# Minibinder variants against a ComK family protein

The target is a ComK family protein from Exiguobacterium.

Target sequence: MRHKITEETLALVPKYGPYGEPQTLLIQEQSEVVLEGHPIKLIEESCLYFGSSMRGRIEAARHILGPNRKTPVLIDWKAQTIFFPTTAKEKAECIWINFKQMKTVQKKGNTVQVEFQTGQRIDTDASAYSIERQRIKTLELAYEMQRRFQEERPMTFNKAR

Starting binder sequence: MYKEIFVVFFTRDGQIVRVTLRRVPESEVRRVLRRIRRRYRDYKVAVYRRENRRGYAVVIRER

Modelled complex:
Amino acid sequence: MRHKITEETLALVPKYGPYGEPQTLLIQEQSEVVLEGHPIKLIEESCLYFGSSMRGRIEAARHILGPNRKTPVLIDWKAQTIFFPTTAKEKAECIWINFKQMKTVQKKGNTVQVEFQTGQRIDTDASAYSIERQRIKTLELAYEMQRRFQEERPMTFNKAR
Amino acid sequence: MYKEIFVVFFTRDGQIVRVTLRRVPESEVRRVLRRIRRRYRDYKVAVYRRENRRGYAVVIRER
Repeated sequence: MRHKITEETLALVPKYGPYGEPQTLLIQEQSEVVLEGHPIKLIEESCLYFGSSMRGRIEAARHILGPNRKTPVLIDWKAQTIFFPTTAKEKAECIWINFKQMKTVQKKGNTVQVEFQTGQRIDTDASAYSIERQRIKTLELAYEMQRRFQEERPMTFNKAR
Repeated sequence: MYKEIFVVFFTRDGQIVRVTLRRVPESEVRRVLRRIRRRYRDYKVAVYRRENRRGYAVVIRER
């Protein structure tokens, strides 16, 4: 659990085992691992590991961004690890992508390919336009969170408080 | 009466160079967007209406 989703994680891709059991291909900077469970379960577990529910984080993101669909989920604020879903999070084909790890997206034949900063690639049924929009929305969230946690006023350290 | 213009600049390799947010009067939005497109005419520039309806996102990428 502690090393499942980190800042080195590129994407969570849904897979199925030989008996149809849900699995996740966890793509890391230097490895790929198959884990049990749907990608959304791993996102939920990582949210709890970092101190609050996925639902609460989605509500907060909607407060910040305004009404939106396919809301990005902040996992680790300190590392700015934020994942966005490629479609509605309830859909079985939903892929979760780390916005900081993404390099480009382009249509390749009948599929769309996401390329990461490492050169690793995944295919998706989501449109290139939709993926770009999700990346930009995630940047909006990151920008606003950074602004809100960086107070404009200098802090005076006073141990005699 | 004001709209937000969120500008993201990427390198050719997809690295984020800078991000800015500007608030402009609604009457000035078209002029600001036109000026951005002219200034960055040698770049890939895409303009989106933001989902939150508070304005626009401008994505600028080196060729």

All structures and changes in binding described here are computed predictions, not measurements.

## Round 1: F6S

Binder Phe6, in the first strand, rests against the target's helical residues Ile136, Leu139, Glu140 and Tyr143. Serine here is predicted to impair binding severely, and the starting design remains the parent sequence. The variant cannot be placed reliably on the target, probably because a small polar side chain leaves this largely hydrophobic patch uncovered.

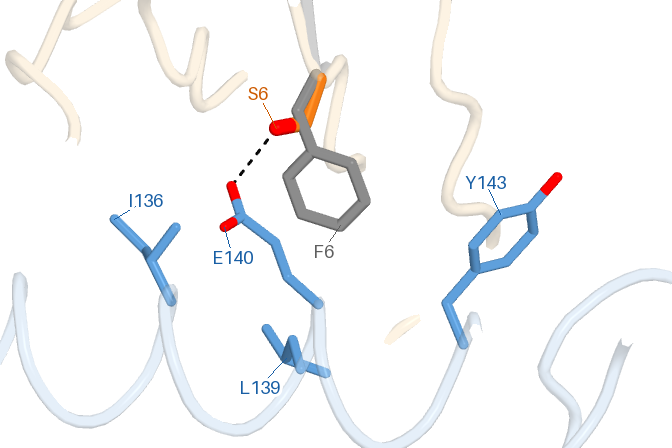
F6S, with the old side chain in gray, the new one in orange, and target Ile136, Leu139, Glu140 and Tyr143 in blue. Throughout, dashed lines are the polar contacts of just the one model drawn; the text goes by what most predictions agree on, which may be fewer bonds.

## Round 2: L21K

In the binder's second strand, Leu21 lies against target Tyr143. The lysine variant outperforms the parent sequence in silico and takes its place.

Lys21 keeps the tyrosine contact and adds salt bridges to target Glu140 and Glu144. Lysine likely suits the site because its hydrocarbon stem can lie on the ring while its charged tip reaches the acids. This appears to outweigh two costs: binder Glu4 now sits near the like-charged target Glu140, and binder Arg54 loses its hydrogen bond to the backbone of target Ile64.

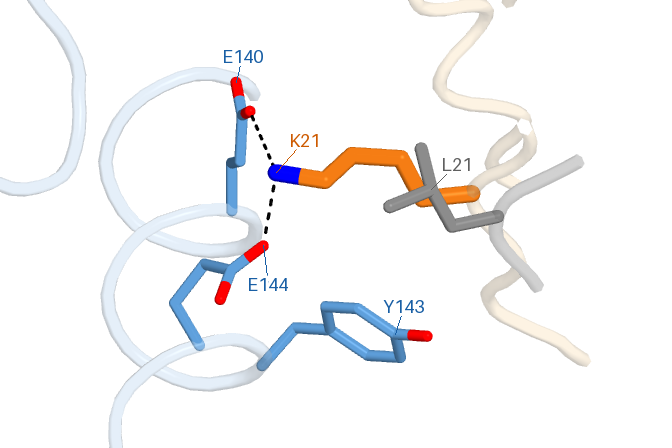
L21K beside target Glu140, Tyr143 and Glu144.

## Round 3: K21A

This mutation shortens binder Lys21, which touches target Glu140, Tyr143 and Glu144. Predicted binding is much weaker, so lysine stays. Ala21 still meets Tyr143 but cannot form salt bridges, the likely main cost. Binder Phe6 and Val8 also lose contact with target Ile136.

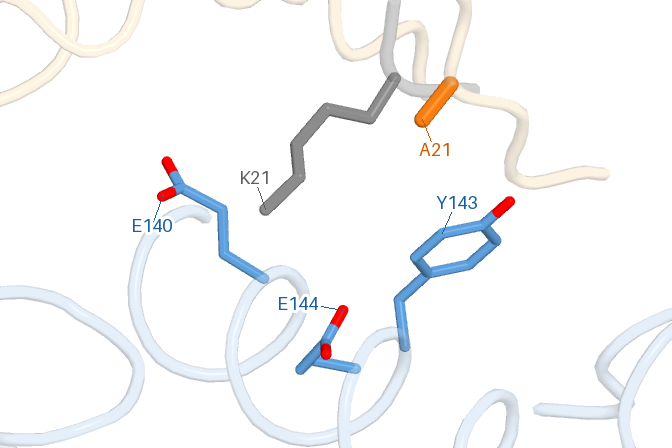
K21A with target Glu140, Tyr143 and Glu144.

## Round 4: I16V

Ile16, in a binder loop, contacts target Leu139 and Phe157, and its backbone hydrogen-bonds to target Asn158. Valine is predicted to improve binding and is carried forward. Val16 retains only the Leu139 contact, while binder Phe10 now reaches that leucine too. The smaller side chain may let its neighbors settle around Leu139, though the contacts do not clearly explain the gain.

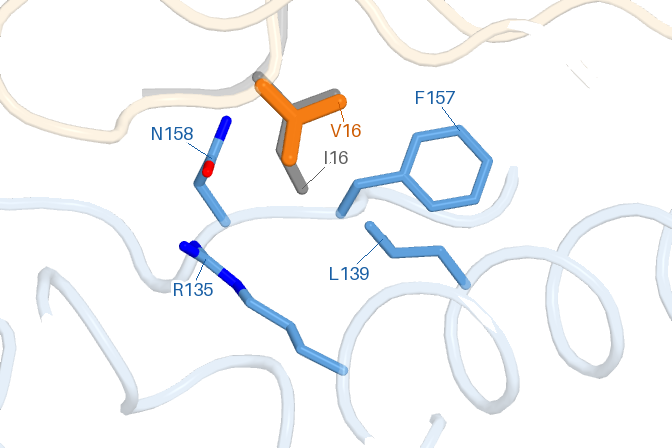
I16V among target Arg135, Leu139, Phe157 and Asn158.

## Round 5: F10R

Phe10, in the binder's first strand, covers target Arg135, Ile136 and Leu139. The arginine variant is expected to be a far weaker binder and is dropped. Arg10 gains a salt bridge to target Glu132 but brings positive charge close to Arg135. The ring's packing is gone, as is the contact of binder Val8 with Ile136, and the new ion pair apparently cannot compensate.

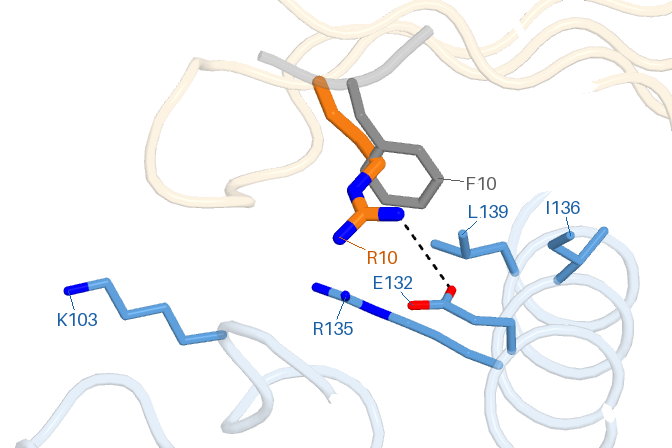
F10R with target Lys103, Glu132, Arg135, Ile136 and Leu139.

## Round 6: Q15E + K21A

Binder loop residue Gln15 hydrogen-bonds to target Gln117, while binder Lys21 pairs with target Glu140 and Glu144 and leans on Tyr143. The double mutant underperforms in silico, and neither mutation is kept.

Glu15 touches target Asn158 instead, Ala21 retains only Tyr143, and binder Phe10 leaves target Leu139. The missing salt bridges are a plausible cause, as in round 3. The decline is smaller here, but the parent sequence also differs, so Glu15 cannot be credited.

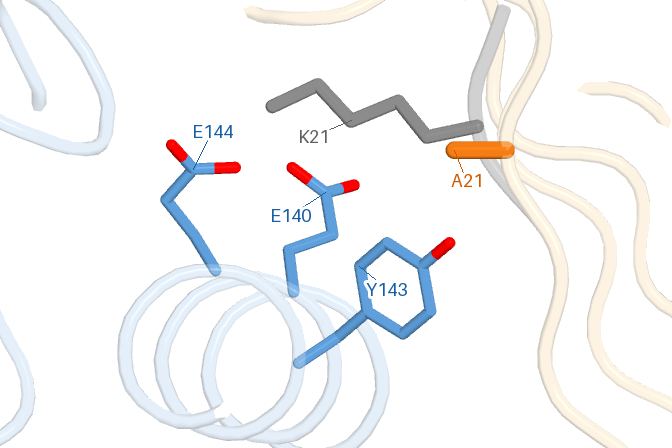
The K21A mutation of this pair, near target Glu140, Tyr143 and Glu144.

## Round 7: Q15S + V59A

Both mutations shrink a binder side chain: Gln15, which hydrogen-bonds to target Gln117, and Val59 in the fourth strand, which touches target Ile136. Predicted binding is stronger, and both enter the parent sequence.

Ser15 only grazes target Gln117 and Arg135, and Ala59 hardly reaches Ile136. Binder Asp13 gains contact with target Lys103, while binder Val8 and Phe10 lose theirs with Ile136. Less bulk may let the binder seat differently, but the contacts offer no clear explanation, and the mutations' effects cannot be separated.

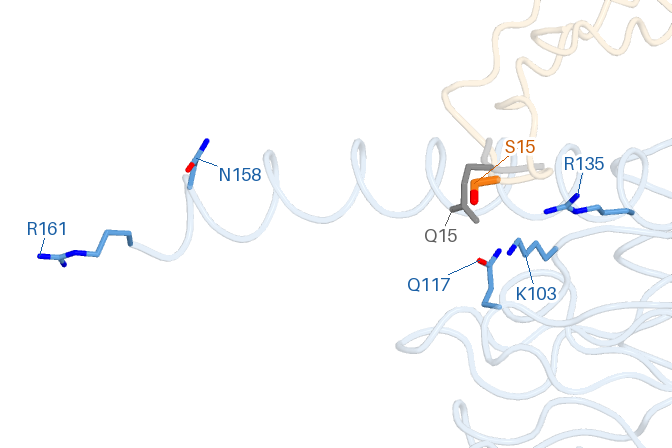
Q15S with target Lys103, Gln117, Arg135, Asn158 and Arg161.

## Round 8: R49V

Arg49, in the binder's third strand, hydrogen-bonds through its backbone to target Arg133. Valine is predicted to impair binding greatly and is not adopted. No dependable bound arrangement emerges. The old contact does not explain this, since valine has the same backbone groups; the arginine may instead support the binder's local shape.

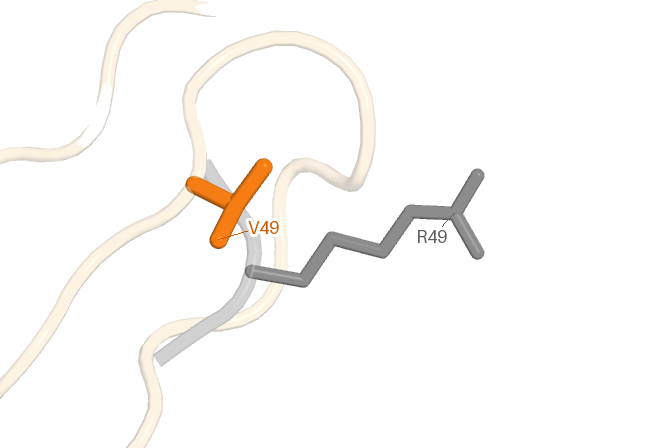
R49V, overlaid on the pose of the parent sequence.

## Round 9: F6T

Threonine replaces binder Phe6, whose ring sits among target Ile136, Leu139, Glu140 and Tyr143. The variant underperforms by a wide margin in silico, so Phe6 stays. Its position on the target is uncertain. Threonine generally suits strands, but it is probably too short and polar to stand in for the ring.

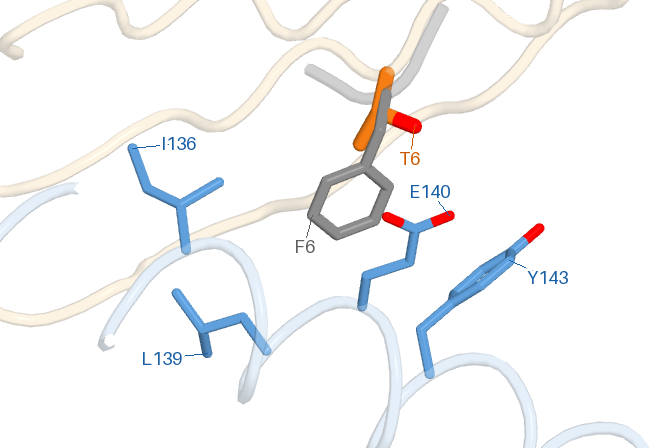
F6T on the earlier pose, with target Ile136, Leu139, Glu140 and Tyr143.

## Round 10: K21E

This mutation reverses the charge of binder Lys21, the partner of target Glu140, Glu144 and Tyr143. The result is expected to be a much weaker binder and is set aside. Glu21 forms no salt bridges and only brushes Tyr143, likely because the target's acids repel it. Binder Glu51 and Asn52 also lose their hydrogen bonds to the target backbone at Arg69 and Leu65, respectively.

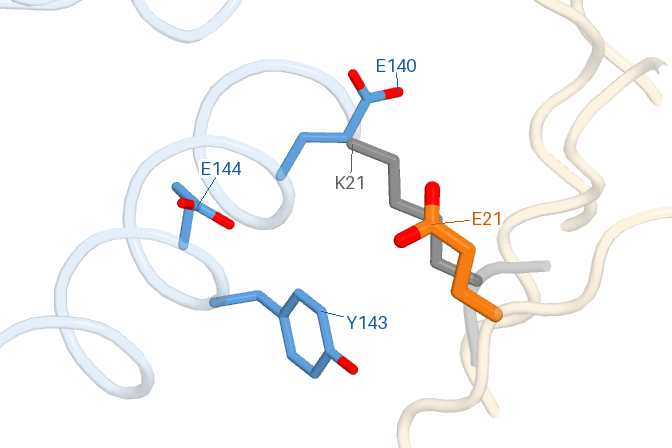
K21E next to target Glu140, Tyr143 and Glu144.

## Round 11: R61M

In the binder's fourth strand, Arg61 forms a salt bridge with target Glu132 while lying near the positive target Arg135. Predicted binding is weaker with methionine, and arginine is retained. Met61 finds no lasting partner on the target, and binder Asp13 loses target Lys103. The salt bridge seems to be worth more than relief from the nearby like charge.

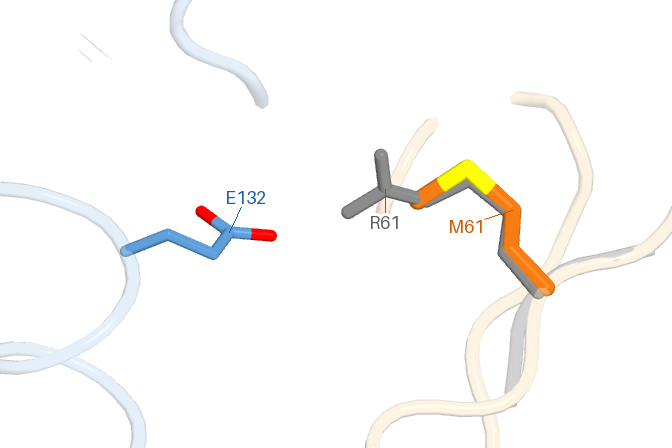
R61M and target Glu132.

## Round 12: S15V + R61G

Binder Ser15 lightly touches target Gln117 and Arg135, and binder Arg61 pairs with target Glu132. Together the mutations are predicted to impair binding sharply, leaving the parent sequence unchanged.

Val15 just skims Gln117, and Gly61 makes no stable contact. Binder Val8 and Phe10 regain target Ile136, while binder Tyr48 trades it for Glu132. The lost salt bridge and a flexible glycine in a strand may both matter, but a contribution from Val15 cannot be excluded.

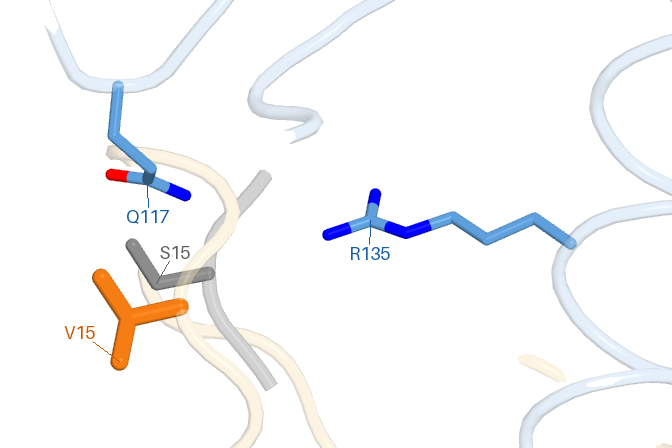
The S15V mutation of this pair, near target Gln117 and Arg135.

## Round 13: D13N + K21M

These mutations neutralize binder Asp13, a loop residue against target Lys103, and binder Lys21, which bridges target Glu140 and Glu144 beside Tyr143. The variant underperforms in silico and is not kept.

Asn13 still touches Lys103, Met21 still lies on Tyr143, and binder Arg54 recovers its hydrogen bond to the backbone of target Ile64. Methionine has roughly lysine's length without its charge, so the lost salt bridges are a likely cause, although D13N may contribute.

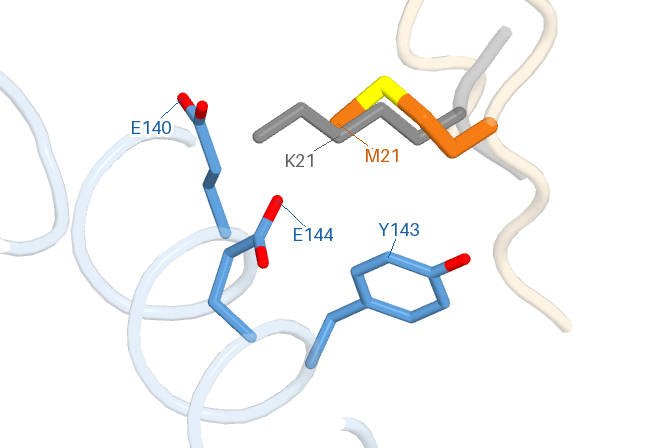
The K21M mutation of this pair, with target Glu140, Tyr143 and Glu144.

## Round 14: R61N

Asparagine replaces binder Arg61, which pairs with target Glu132 close to target Arg135. Predicted binding is far weaker, so Arg61 stays. The modelled complex is too uncertain to assign contacts. Like methionine, asparagine lacks the charge, and its poorer fit to strands may explain the larger decline.

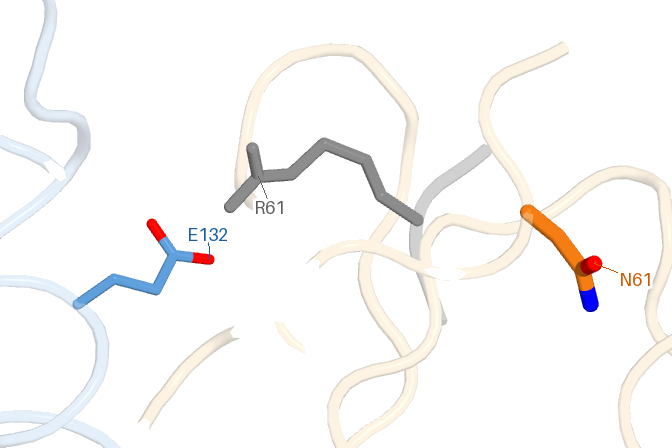
R61N on the earlier pose, with target Glu132.

## Round 15: F6T + R50Q

Binder Phe6 contacts target Ile136, Leu139, Glu140 and Tyr143, and binder loop residue Arg50 forms a salt bridge with that same Glu140. The double mutant is expected to be a much weaker binder and is discarded. It has no reliable placement on the target. F6T alone has a similar effect in round 9, so this says little about Arg50.

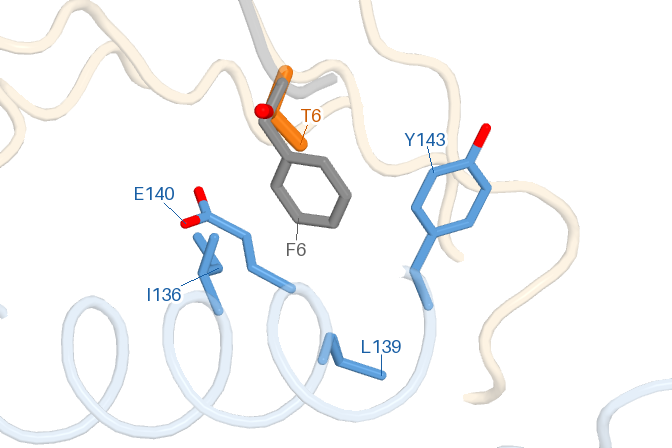
The F6T mutation of this pair, with target Ile136, Leu139, Glu140 and Tyr143.

## Round 16: F6N

An amide replaces the ring of binder Phe6, which faces target Ile136, Leu139, Glu140 and Tyr143. The mutation is predicted to impair binding heavily and is not carried forward. The bound position is again unresolved. As with serine and threonine, a smaller polar side chain probably cannot supply the packing this patch needs.

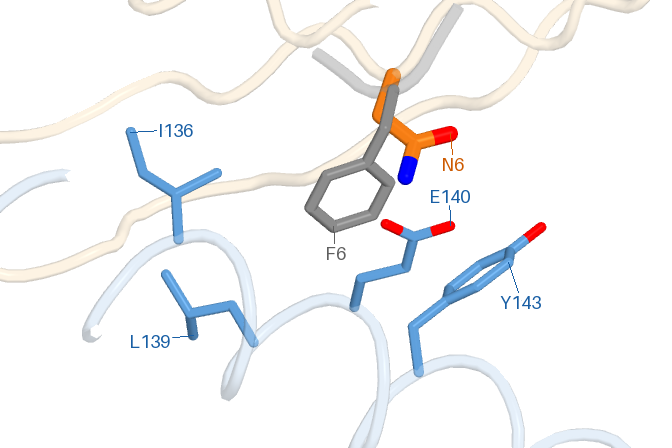
F6N on the earlier pose, with target Ile136, Leu139, Glu140 and Tyr143.

## The resulting design

The best design is the variant from round 7, which carries Q15S + I16V + L21K + V59A. It is expected to be a far stronger binder than the starting design, and its interface is predicted with confidence.

Final binder sequence: MYKEIFVVFFTRDGSVVRVTKRRVPESEVRRVLRRIRRRYRDYKVAVYRRENRRGYAVAIRER

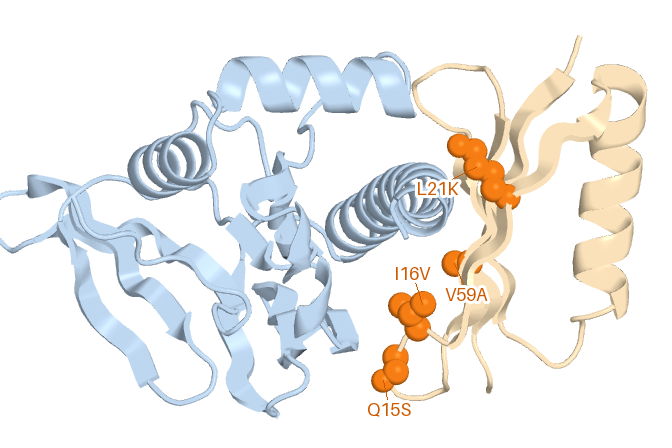
The whole final complex, with the target in pale blue, the binder in pale orange, and side chains that differ from the start as orange spheres.

## What this target wants from a binder

The predictions favor hydrophobic packing along the target helix bearing Ile136, Leu139 and Tyr143, flanked by complementary charges. On the binder, they favor phenylalanine at positions 6 and 10, lysine at 21 for target Glu140 and Glu144, and arginine at 61 for target Glu132. Smaller residues are preferred in places: valine at 16, and serine at 15 together with alanine at 59.

Binder residues Tyr48 to Asn52 extend the modelled interface, with salt bridges from Arg50 to target Glu140 and from Glu51 to target Lys137. Only Arg49 is varied alone in that stretch, and it is strongly favored over valine.

The predictions argue against small polar residues at binder position 6, arginine at 10, neutral or acidic residues at 21, and uncharged residues at 61, especially those ill suited to a strand.